Target, a UspA domain-containing protein from Alicyclobacillaceae: MNHILYATDGSGASREAIPMIIDLLTRWTEANLTVLYVSTAYHDPLYAGSIPGVPTIAEPEYNEEIVTTIKKEIVGDAFSSFQARVNFQQRVGYPAAVICEFAKEQSADLIVMGSHGRGALDRLLIGSVSHGVLNRSHVPVLVVR

Starting design, a 73-residue minibinder: EEEEEEEELVEEIFELVQLFSSGNFTVEEVTIDEDGNLIIEMRYESPYVKQEVELAIKPDDENAGEKIKEILQ

Predicted complex (target, then binder):
């Protein structure tokens, strides 16, 4: 096991995977971890130039706050014992597609994600990003509850 | 016939995973989902972690058994 991809949006639900990942990094001493955040933004690059006064970027401060939180709390704190083995990456796009493309391009061996929702039909209540990754991935996907 | 091959793969994976159930993973169920993914539902337990996990893998991957073995060991 050489490369683990942890896809996160920084939320509490996605962070439930962190203890599992710590154990995996402890067991697989040669593995590296990429922490990937995929931002979803509905903006047209020409929108600000086409319609005066209407922003083309919906929430740039929101994405910066998420990135700052992930870098500080997840990469810098939770994974601090693995510093040289952990890196952070950000991409823009549709999360499930980008996560799977990133995993292929970067030769990830395993994708790890948190789960959304619990109940009598937990598999039907998996978050839309996690479900999309399961459908697209050619790499094993570990979903942590 | 394709369903029989998938069921044989599921049975083979279940037997393989039981050999490694002495590690940190305990397999609870092995199924094929609507999209044809092999789904291995497990409980993970170490001194610091007790979590339910689900491993999803494409069953047409020639190395599926080796990948599962590597993860569960």
């Amino acid at each position: 096991m050489n490369h683990i991809l942890y896809a996160t949006d920084g939320s509490g639900a996605s962070r439930e995977a962190i203890p599992m990942i710590i154990d995996l990094l402890t067991r697989w001493t040669e593995a590296n971890l990429t922490v990937l955040y995929v931002s979803t933004a509905y903006h047209d690059p020409l929108y600000a130039g086409s319609i005066p006064g209407v922003p083309t970027i919906a929430e740039p401060e929101y994405n910066e706050e998420i990135v700052t939180t992930i870098k500080k709390e997840i990469v810098g704190d939770a994974f601090s014992s693995f510093q040289a083995r952990v890196n952070f990456q950000q991409r823009v796009g549709y999360p499930a597609a980008v996560i799977c493309e990133f995993a292929k391009e970067q030769s990830a061996d395993l994708i790890v994600m948190g789960s959304h929702g619990r109940g009598a039909l937990d598999r039907l209540l998996i978050g839309s990003v996690s479900h999309g990754v399961l459908n697209r991935s050619h790499v094993p996907v570990l979903v942590v509850r | 016939e394709e369903e029989e091959e998938e069921e044989e793969l599921v049975e083979e994976i279940f037997e393989l995973v039981q050999l490694f159930s002495s590690g940190n993973f305990t397999v609870e169920e092995v199924t094929i989902d609507e999209d044809g993914n092999l789904i291995i539902e497990m409980r993970y337990e170490s001194p610091y972690v007790k979590q339910e996990v689900e491993l999803a893998i494409k069953p047409d991957d020639e190395n599926a058994g080796e990948k599962i073995k590597e993860i569960l060991q």

The site centers on the target's last strand, which the binder's third strand joins through backbone hydrogen bonds to V141, V143 and R145. Around this pairing, the target offers nonpolar surface at M20, W28, L134, P140, L142 and V144, and polar groups at D23, R27 and N135. All structures and binding changes here are computed rather than measured.

## Variant 1: Y44D/K58R/E70P

The starting sequence is the first working design. Its Y44 lies against target M20 and hydrogen-bonds to D23, while its K58 and E70 bond to the target backbone at N135 and M1, respectively. True or false: with Y44D/K58R/E70P, the binder is expected to bind less well.

Prediction: True, far less well, and no reliable bound structure emerges. Aspartate may repel target D23, and proline may disrupt the binder's second helix, but the mutations cannot be judged separately.

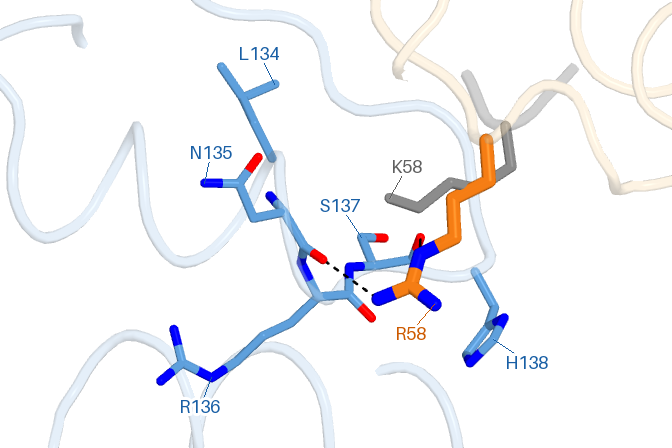
K58R near target L134, N135 and R136, with the old side chain gray, the new one orange and target residues blue. Here and below, any dashes link polar atoms that lie close in one sampled model; the discussion ignores those that don't recur across predictions.

## Variant 2: Y44L/E52I

Binder Y44, on the second strand, meets target M20 and D23. Binder E52, on the third, pairs backbones with target R145 and rests against it. How does Y44L/E52I change predicted binding?

Prediction: It erodes binding severely, leaving no trustworthy pose. Leucine lacks tyrosine's ring and hydroxyl, a plausible cause, though E52I could contribute.

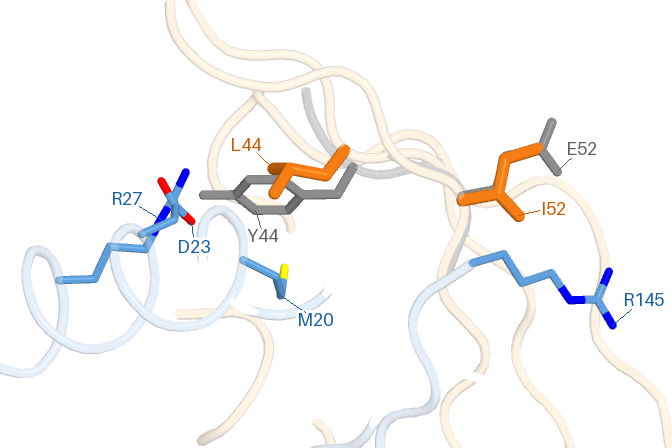
Y44L/E52I with target M20, D23, R27 and R145.

## Variant 3: E52Y/I71V

Binder E52 pairs with target R145, and I71, in the binder's second helix, sits against target W28 and P140. Would modelled binding be better or worse after E52Y/I71V?

Prediction: Neither; it should be similar, so the working design stays. Y52 keeps the backbone bond but not the packing, and V71 only grazes target M1, R27, W28 and L110. The lost packing appears dispensable.

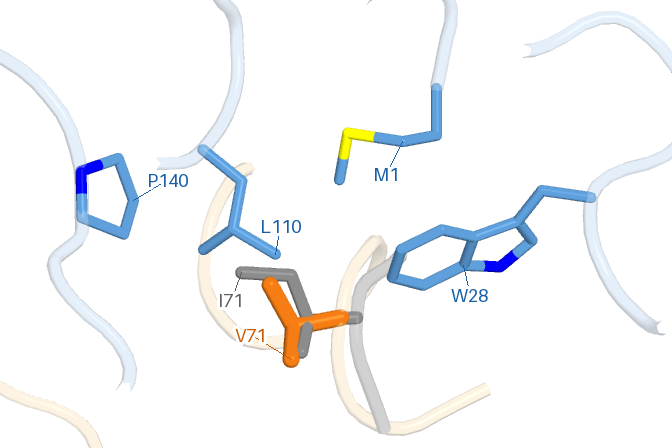
I71V with target M1, W28, L110 and P140.

## Variant 4: E41Q/M42Y

On the binder's second strand, E41 has no lasting target contact and M42 just brushes target L142. True or false: E41Q/M42Y lowers predicted binding.

Prediction: True, by a wide margin, and the binder can no longer be placed with confidence. The old contacts do not explain this; perhaps tyrosine crowds the binder's core or the neighboring strand.

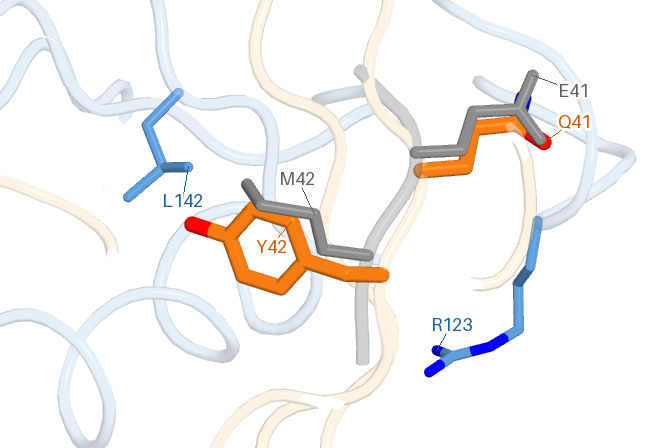
E41Q/M42Y with target R123 and L142.

## Variant 5: E52D/I71V

Both mutations shorten a binder side chain: E52 beside target R145, and I71 beside target W28 and P140. What does E52D/I71V do to computed binding?

Prediction: It leaves binding about as is and is not kept. D52 retains both the backbone bond and the packing with R145, while V71 makes only glancing contacts. Neither position seems to need its full length.

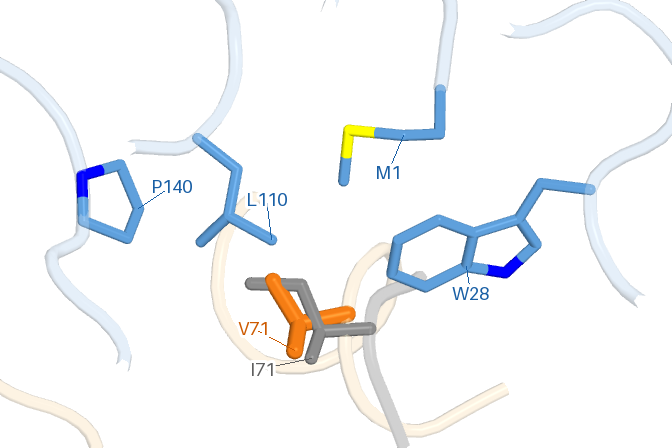
I71V among target M1, W28, L110 and P140.

## Variant 6: Q51E/K58H/K67E

Binder Q51 bonds to the backbone of target E16 and touches V144. The binder's loop residue K58 bonds to the backbone of target N135, and its helical K67 leans on target P140. Is binding expected to be better or worse after Q51E/K58H/K67E?

Prediction: Neither, and the working design stands. The new residues lie against V144, N135 and P140, but both hydrogen bonds disappear, as does binder I57's contact with P140. Those bonds may contribute little, or their loss may be offset.

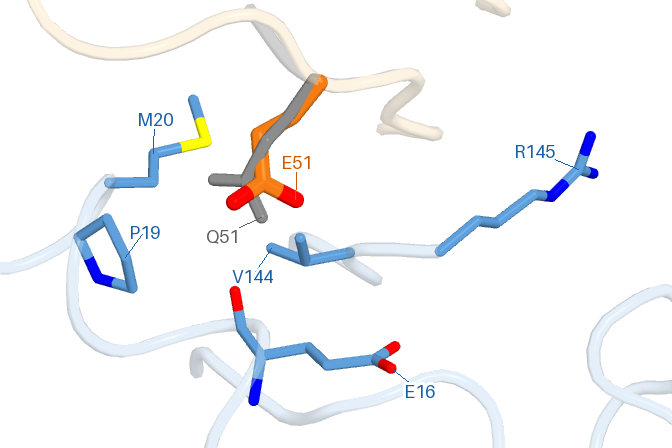
Q51E with target E16, P19, M20, V144 and R145.

## Variant 7: N24W/E52I

The binder's loop residue N24 scarcely reaches target R27, and its E52 pairs with target R145. True or false: with N24W/E52I, predicted binding falls below that of the working design.

Prediction: False; it binds about as well, and neither mutation is adopted. W24 rests on R27 and I52 keeps both R145 contacts, while binder I71 loses target W28. Tolerance of E52I here points to Y44L as the likelier problem in variant 2.

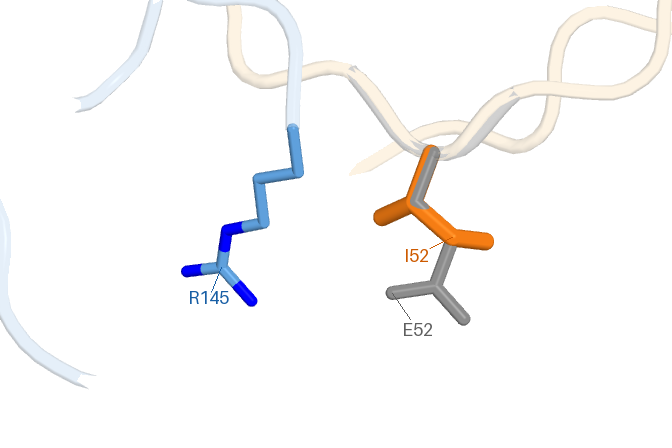
E52I beside target R145.

## Variant 8: F25Y/E52D/A56G

Binder F25, on the first strand, touches target M20. On the third strand, E52 pairs with target R145, and A56 pairs with target V141 while touching L134. How does F25Y/E52D/A56G change modelled binding?

Prediction: It boosts binding, and all three mutations enter the working design. Y25 and D52 keep the earlier contacts, and G56 keeps its backbone bond but gives up L134. With no contact added, the source of the gain is unclear.

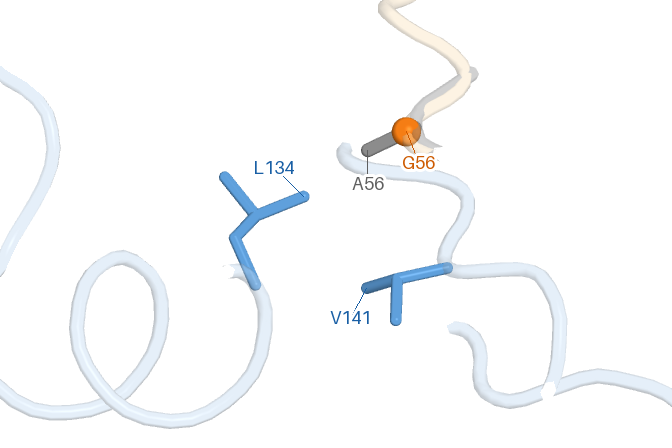
A56G with target L134 and V141.

## Variant 9: Y25F/E54I/I57F

Binder Y25 and I57 touch target M20 and P140, respectively. Binder E54 pairs backbones with target V143 and forms a salt bridge with R145. Would computed binding be better or worse after Y25F/E54I/I57F?

Prediction: Worse. Both phenylalanines keep their partners, and I54 holds the backbone bond but trades the salt bridge for contact with target I126. The lost charge pair is a plausible cost, though reversing F25Y may also matter.

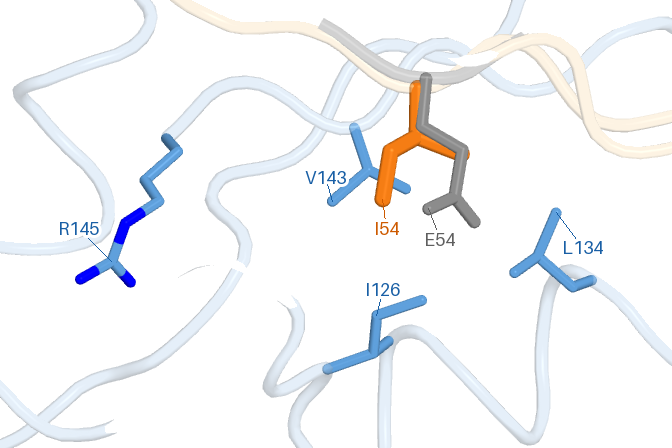
E54I with target I126, L134, V143 and R145.

## Variant 10: L72F/Q73R

At the binder's C-terminus, L72 skims target R27, and the backbone of Q73 hydrogen-bonds to it. True or false: L72F/Q73R is expected to weaken binding.

Prediction: True, it binds less well. Both contacts persist, but binder I71 loses target W28. The larger ring may shift the helix end, or the new positive charge may sit poorly near R27.

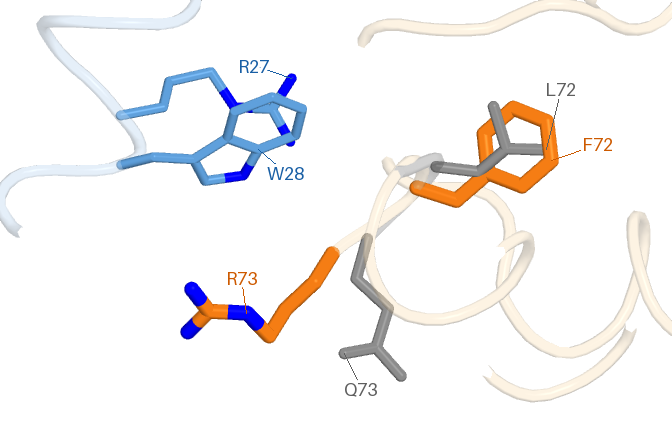
L72F/Q73R with target R27 and W28.

## Variant 11: D52W/L55Y/E70T

Binder D52 pairs with target R145, binder L55 lies on target L142, and binder E70 touches target M1 and bonds to its backbone. What does D52W/L55Y/E70T do to predicted binding?

Prediction: It erodes binding. W52 keeps R145, and Y55 spreads over target L110, P140 and L142. T70 exchanges M1 for target W28, and binder I71 loses P140. The tyrosine may win its extra contacts by displacing the binder's helix.

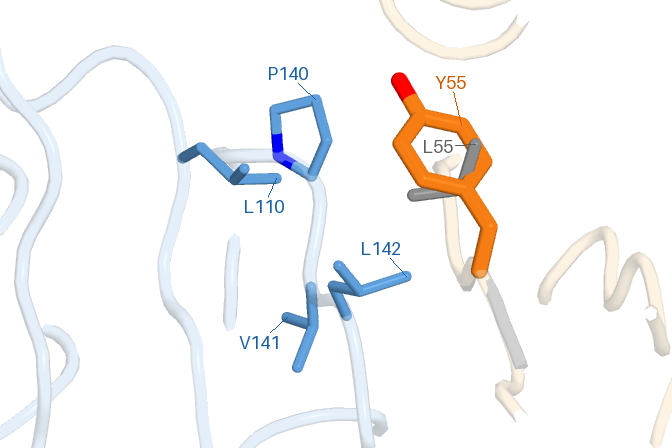
L55Y with target L110, P140, V141 and L142.

## Variant 12: S21A/E34K

S21 and E34 lie in binder loops, neither in sustained contact with the target. Would modelled binding be better or worse after S21A/E34K?

Prediction: Better, and both are carried forward. Neither new residue gains a steady contact, so the interface offers no direct explanation. Altered loop preferences or a less negative binder might be responsible.

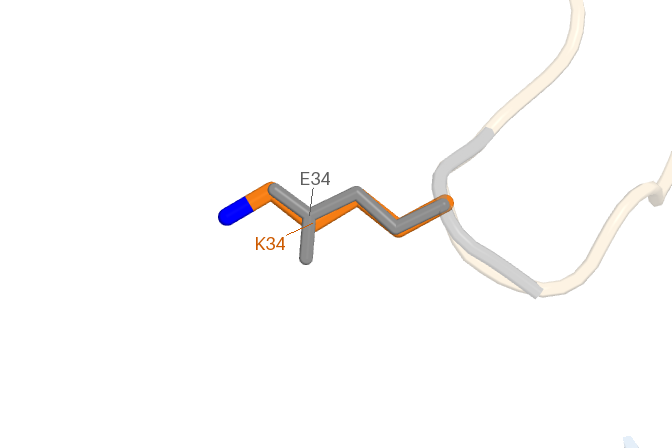
E34K, with no target residue near enough to draw.

## Variant 13: Y44L/E54K

Binder Y44 rests on target M20 and D23, and now hydrogen-bonds to both D23 and R27. Binder E54 pairs with target V143 and forms the salt bridge to R145. True or false: Y44L/E54K reduces computed binding.

Prediction: True, sharply. L44 hardly reaches M20, K54 keeps only the backbone bond, and binder S46 loses its bond to D23. New contacts from binder Y25 to target R27, and from binder Q51 to target P19 and M20, do not compensate. Losing the tyrosine and placing a positive charge near R145 probably both hurt.

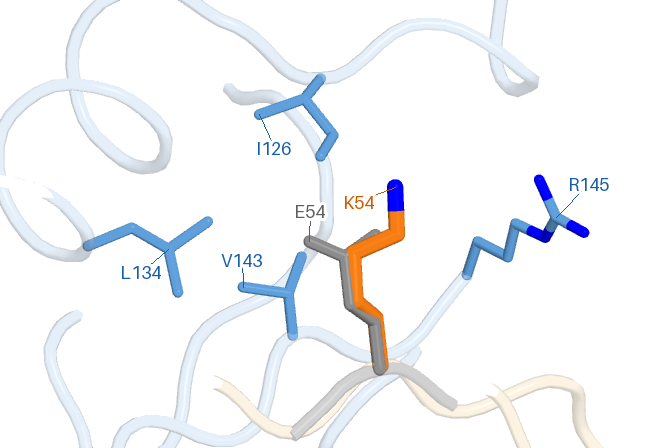
E54K with target I126, L134, V143 and R145.

## Variant 14: D35Q/K67L

The binder's loop residue D35 touches and hydrogen-bonds to target N135, while its K67 leans on target P140. How does D35Q/K67L change expected binding?

Prediction: It weakens binding. L67 still meets P140, but Q35 only brushes N135. The short aspartate may suit that hydrogen bond better, although K67L cannot be ruled out.

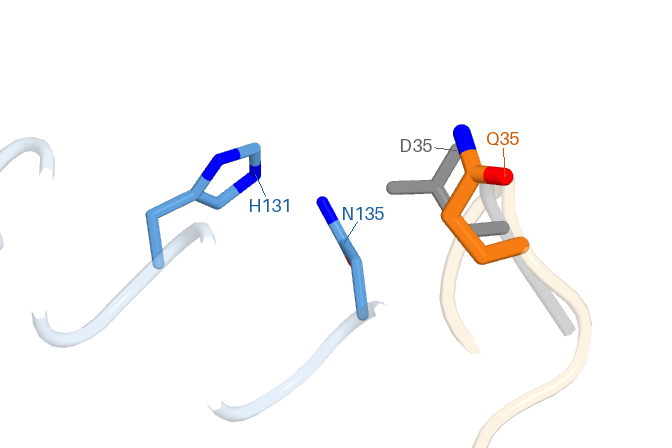
D35Q with target H131 and N135.

## Variant 15: S46N/G56W/K67I

Binder S46 hydrogen-bonds to target D23, binder G56 pairs with target V141, and binder K67 touches target P140. Would predicted binding be better or worse after S46N/G56W/K67I?

Prediction: Much worse. I67 keeps P140, and W56 adds target L134 to its backbone pairing, but N46 loses D23 and binder D35 loses target N135. Asparagine may fit poorly where serine bonds, and the bulky tryptophan may push the D35 loop away.

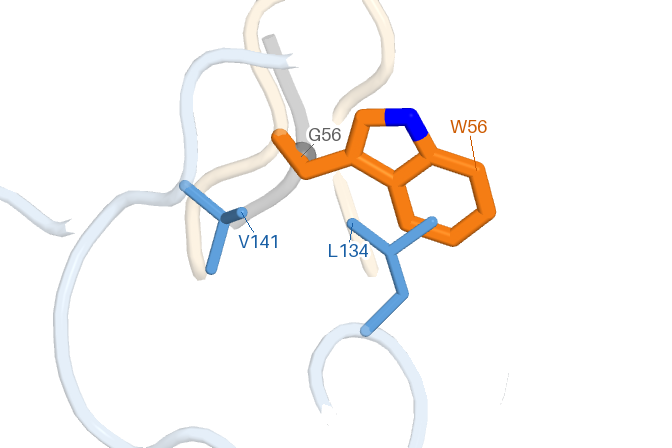
G56W with target L134 and V141.

## Variant 16: V17A/Y48T

V17, in the binder's first helix, has no persistent target contact, and its loop residue Y48 grazes target D23. True or false: with V17A/Y48T, the binder is expected to bind less well.

Prediction: False; it binds better and becomes the working design. T48 hydrogen-bonds to D23, while A17 remains without a steady partner. Threonine's shorter reach may place its hydroxyl well for the carboxylate, though V17A could help indirectly.

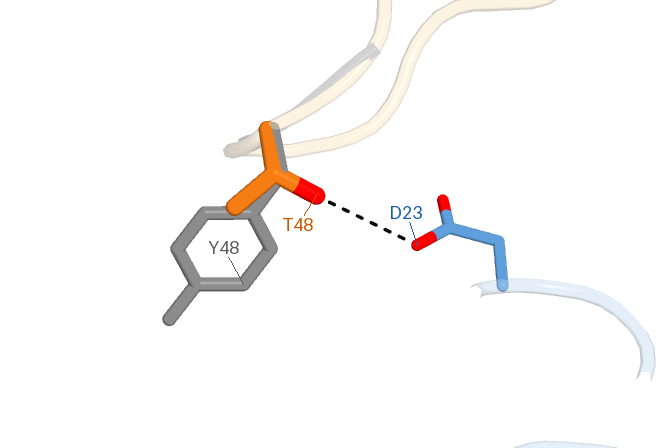
Y48T beside target D23.

## Variant 17: K34A/Q73E

In the working design, K34 lightly touches target H131, and the terminal Q73 does the same with target R27. What does K34A/Q73E do to modelled binding?

Prediction: It leaves binding much the same and is not kept. A34 loses its slight contact. R27 gains bonds to the backbones of binder E73 and I71 but loses one to binder N24, possibly an even trade.

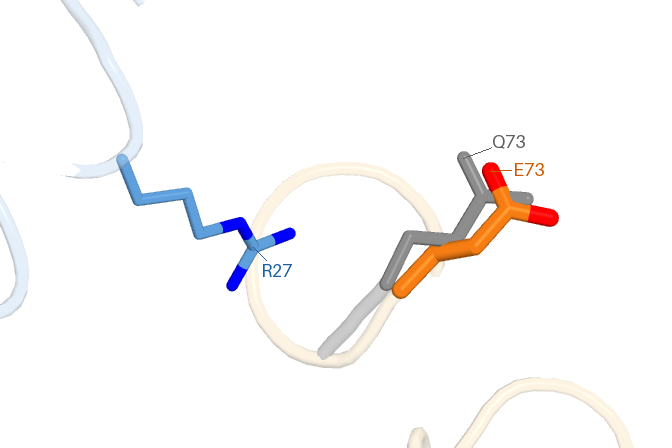
Q73E beside target R27.

## Variant 18: V53Q/K67W

V53, midway along the binder's third strand, nestles against target L142 and V144, and binder K67 meets target P140. Would computed binding be better or worse after V53Q/K67W?

Prediction: Far worse, with no dependable pose. Burying a polar amide against that nonpolar patch is a likely penalty, and tryptophan's bulk may add to it.

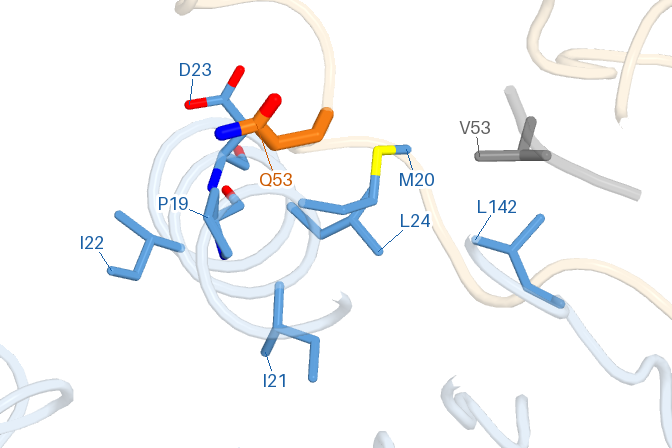
V53Q, laid onto the earlier design's pose, with target residues including P19, M20, D23, L24 and L142.

## Variant 19: I57W/E70Y

Binder I57, at the end of the third strand, sits on target P140, and binder E70 touches target M1 and bonds to its backbone. True or false: I57W/E70Y lowers predicted binding.

Prediction: True. Y70 keeps the M1 contacts and adds target W28, and binder K58 settles against target N135. However, W57 only skims P140, and binder N24 loses its bond to target R27. Tryptophan may be too large to sit where isoleucine does.

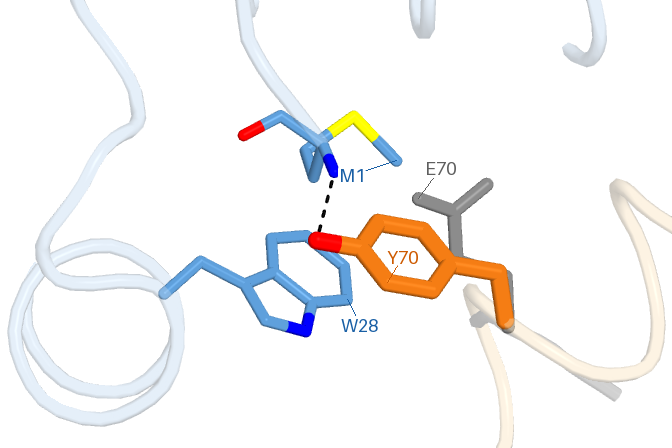
E70Y with target M1 and W28.

## The final design

The best design is variant 16, which carries V17A/S21A/F25Y/E34K/Y48T/E52D/A56G. It is predicted to bind far better than the start, through a confidently modelled interface.

Final sequence: EEEEEEEELVEEIFELAQLFASGNYTVEEVTIDKDGNLIIEMRYESPTVKQDVELGIKPDDENAGEKIKEILQ

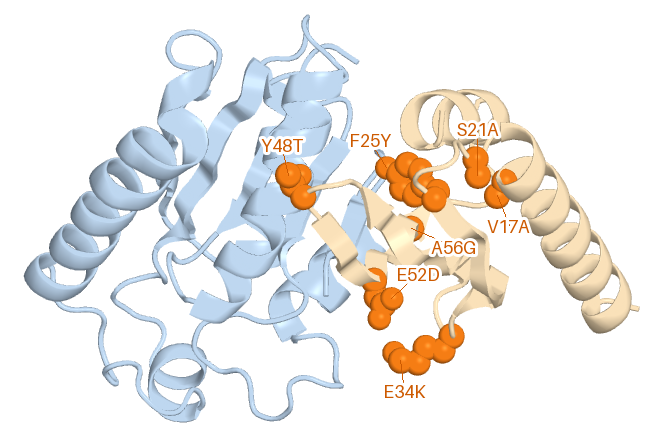
The final complex, with the target pale blue, the binder pale orange and side chains that differ from the start as orange spheres.

## What this target wants

The predictions favor a binder strand that pairs with target R145, V143 and V141 through positions 52, 54 and 56. Because every variant combines mutations, side-chain preferences are inferences. Binder position 52 accepts varied residues, 54 does best as a glutamate facing target R145, and 56 does best small. Aliphatic V53, L55 and I57 on the binder cover target V144, L142 and P140.

Beside the strand, the predictions favor aromatic rings at binder positions 25 and 44 against target M20, hydroxyls at 44, 46 and 48 around target D23, and an aspartate at 35 for target N135. The binder's second helix covers target M1, W28 and P140, and tolerates K67E or I71V in the combinations tried.

To preserve predicted binding, avoid replacing binder Y44, making position 53 polar, removing the negative charge at 54, or putting proline in the second helix. Be wary of large rings at binder positions 42 and 55 to 57: even where they add contacts, those variants lose others and are predicted to bind less well.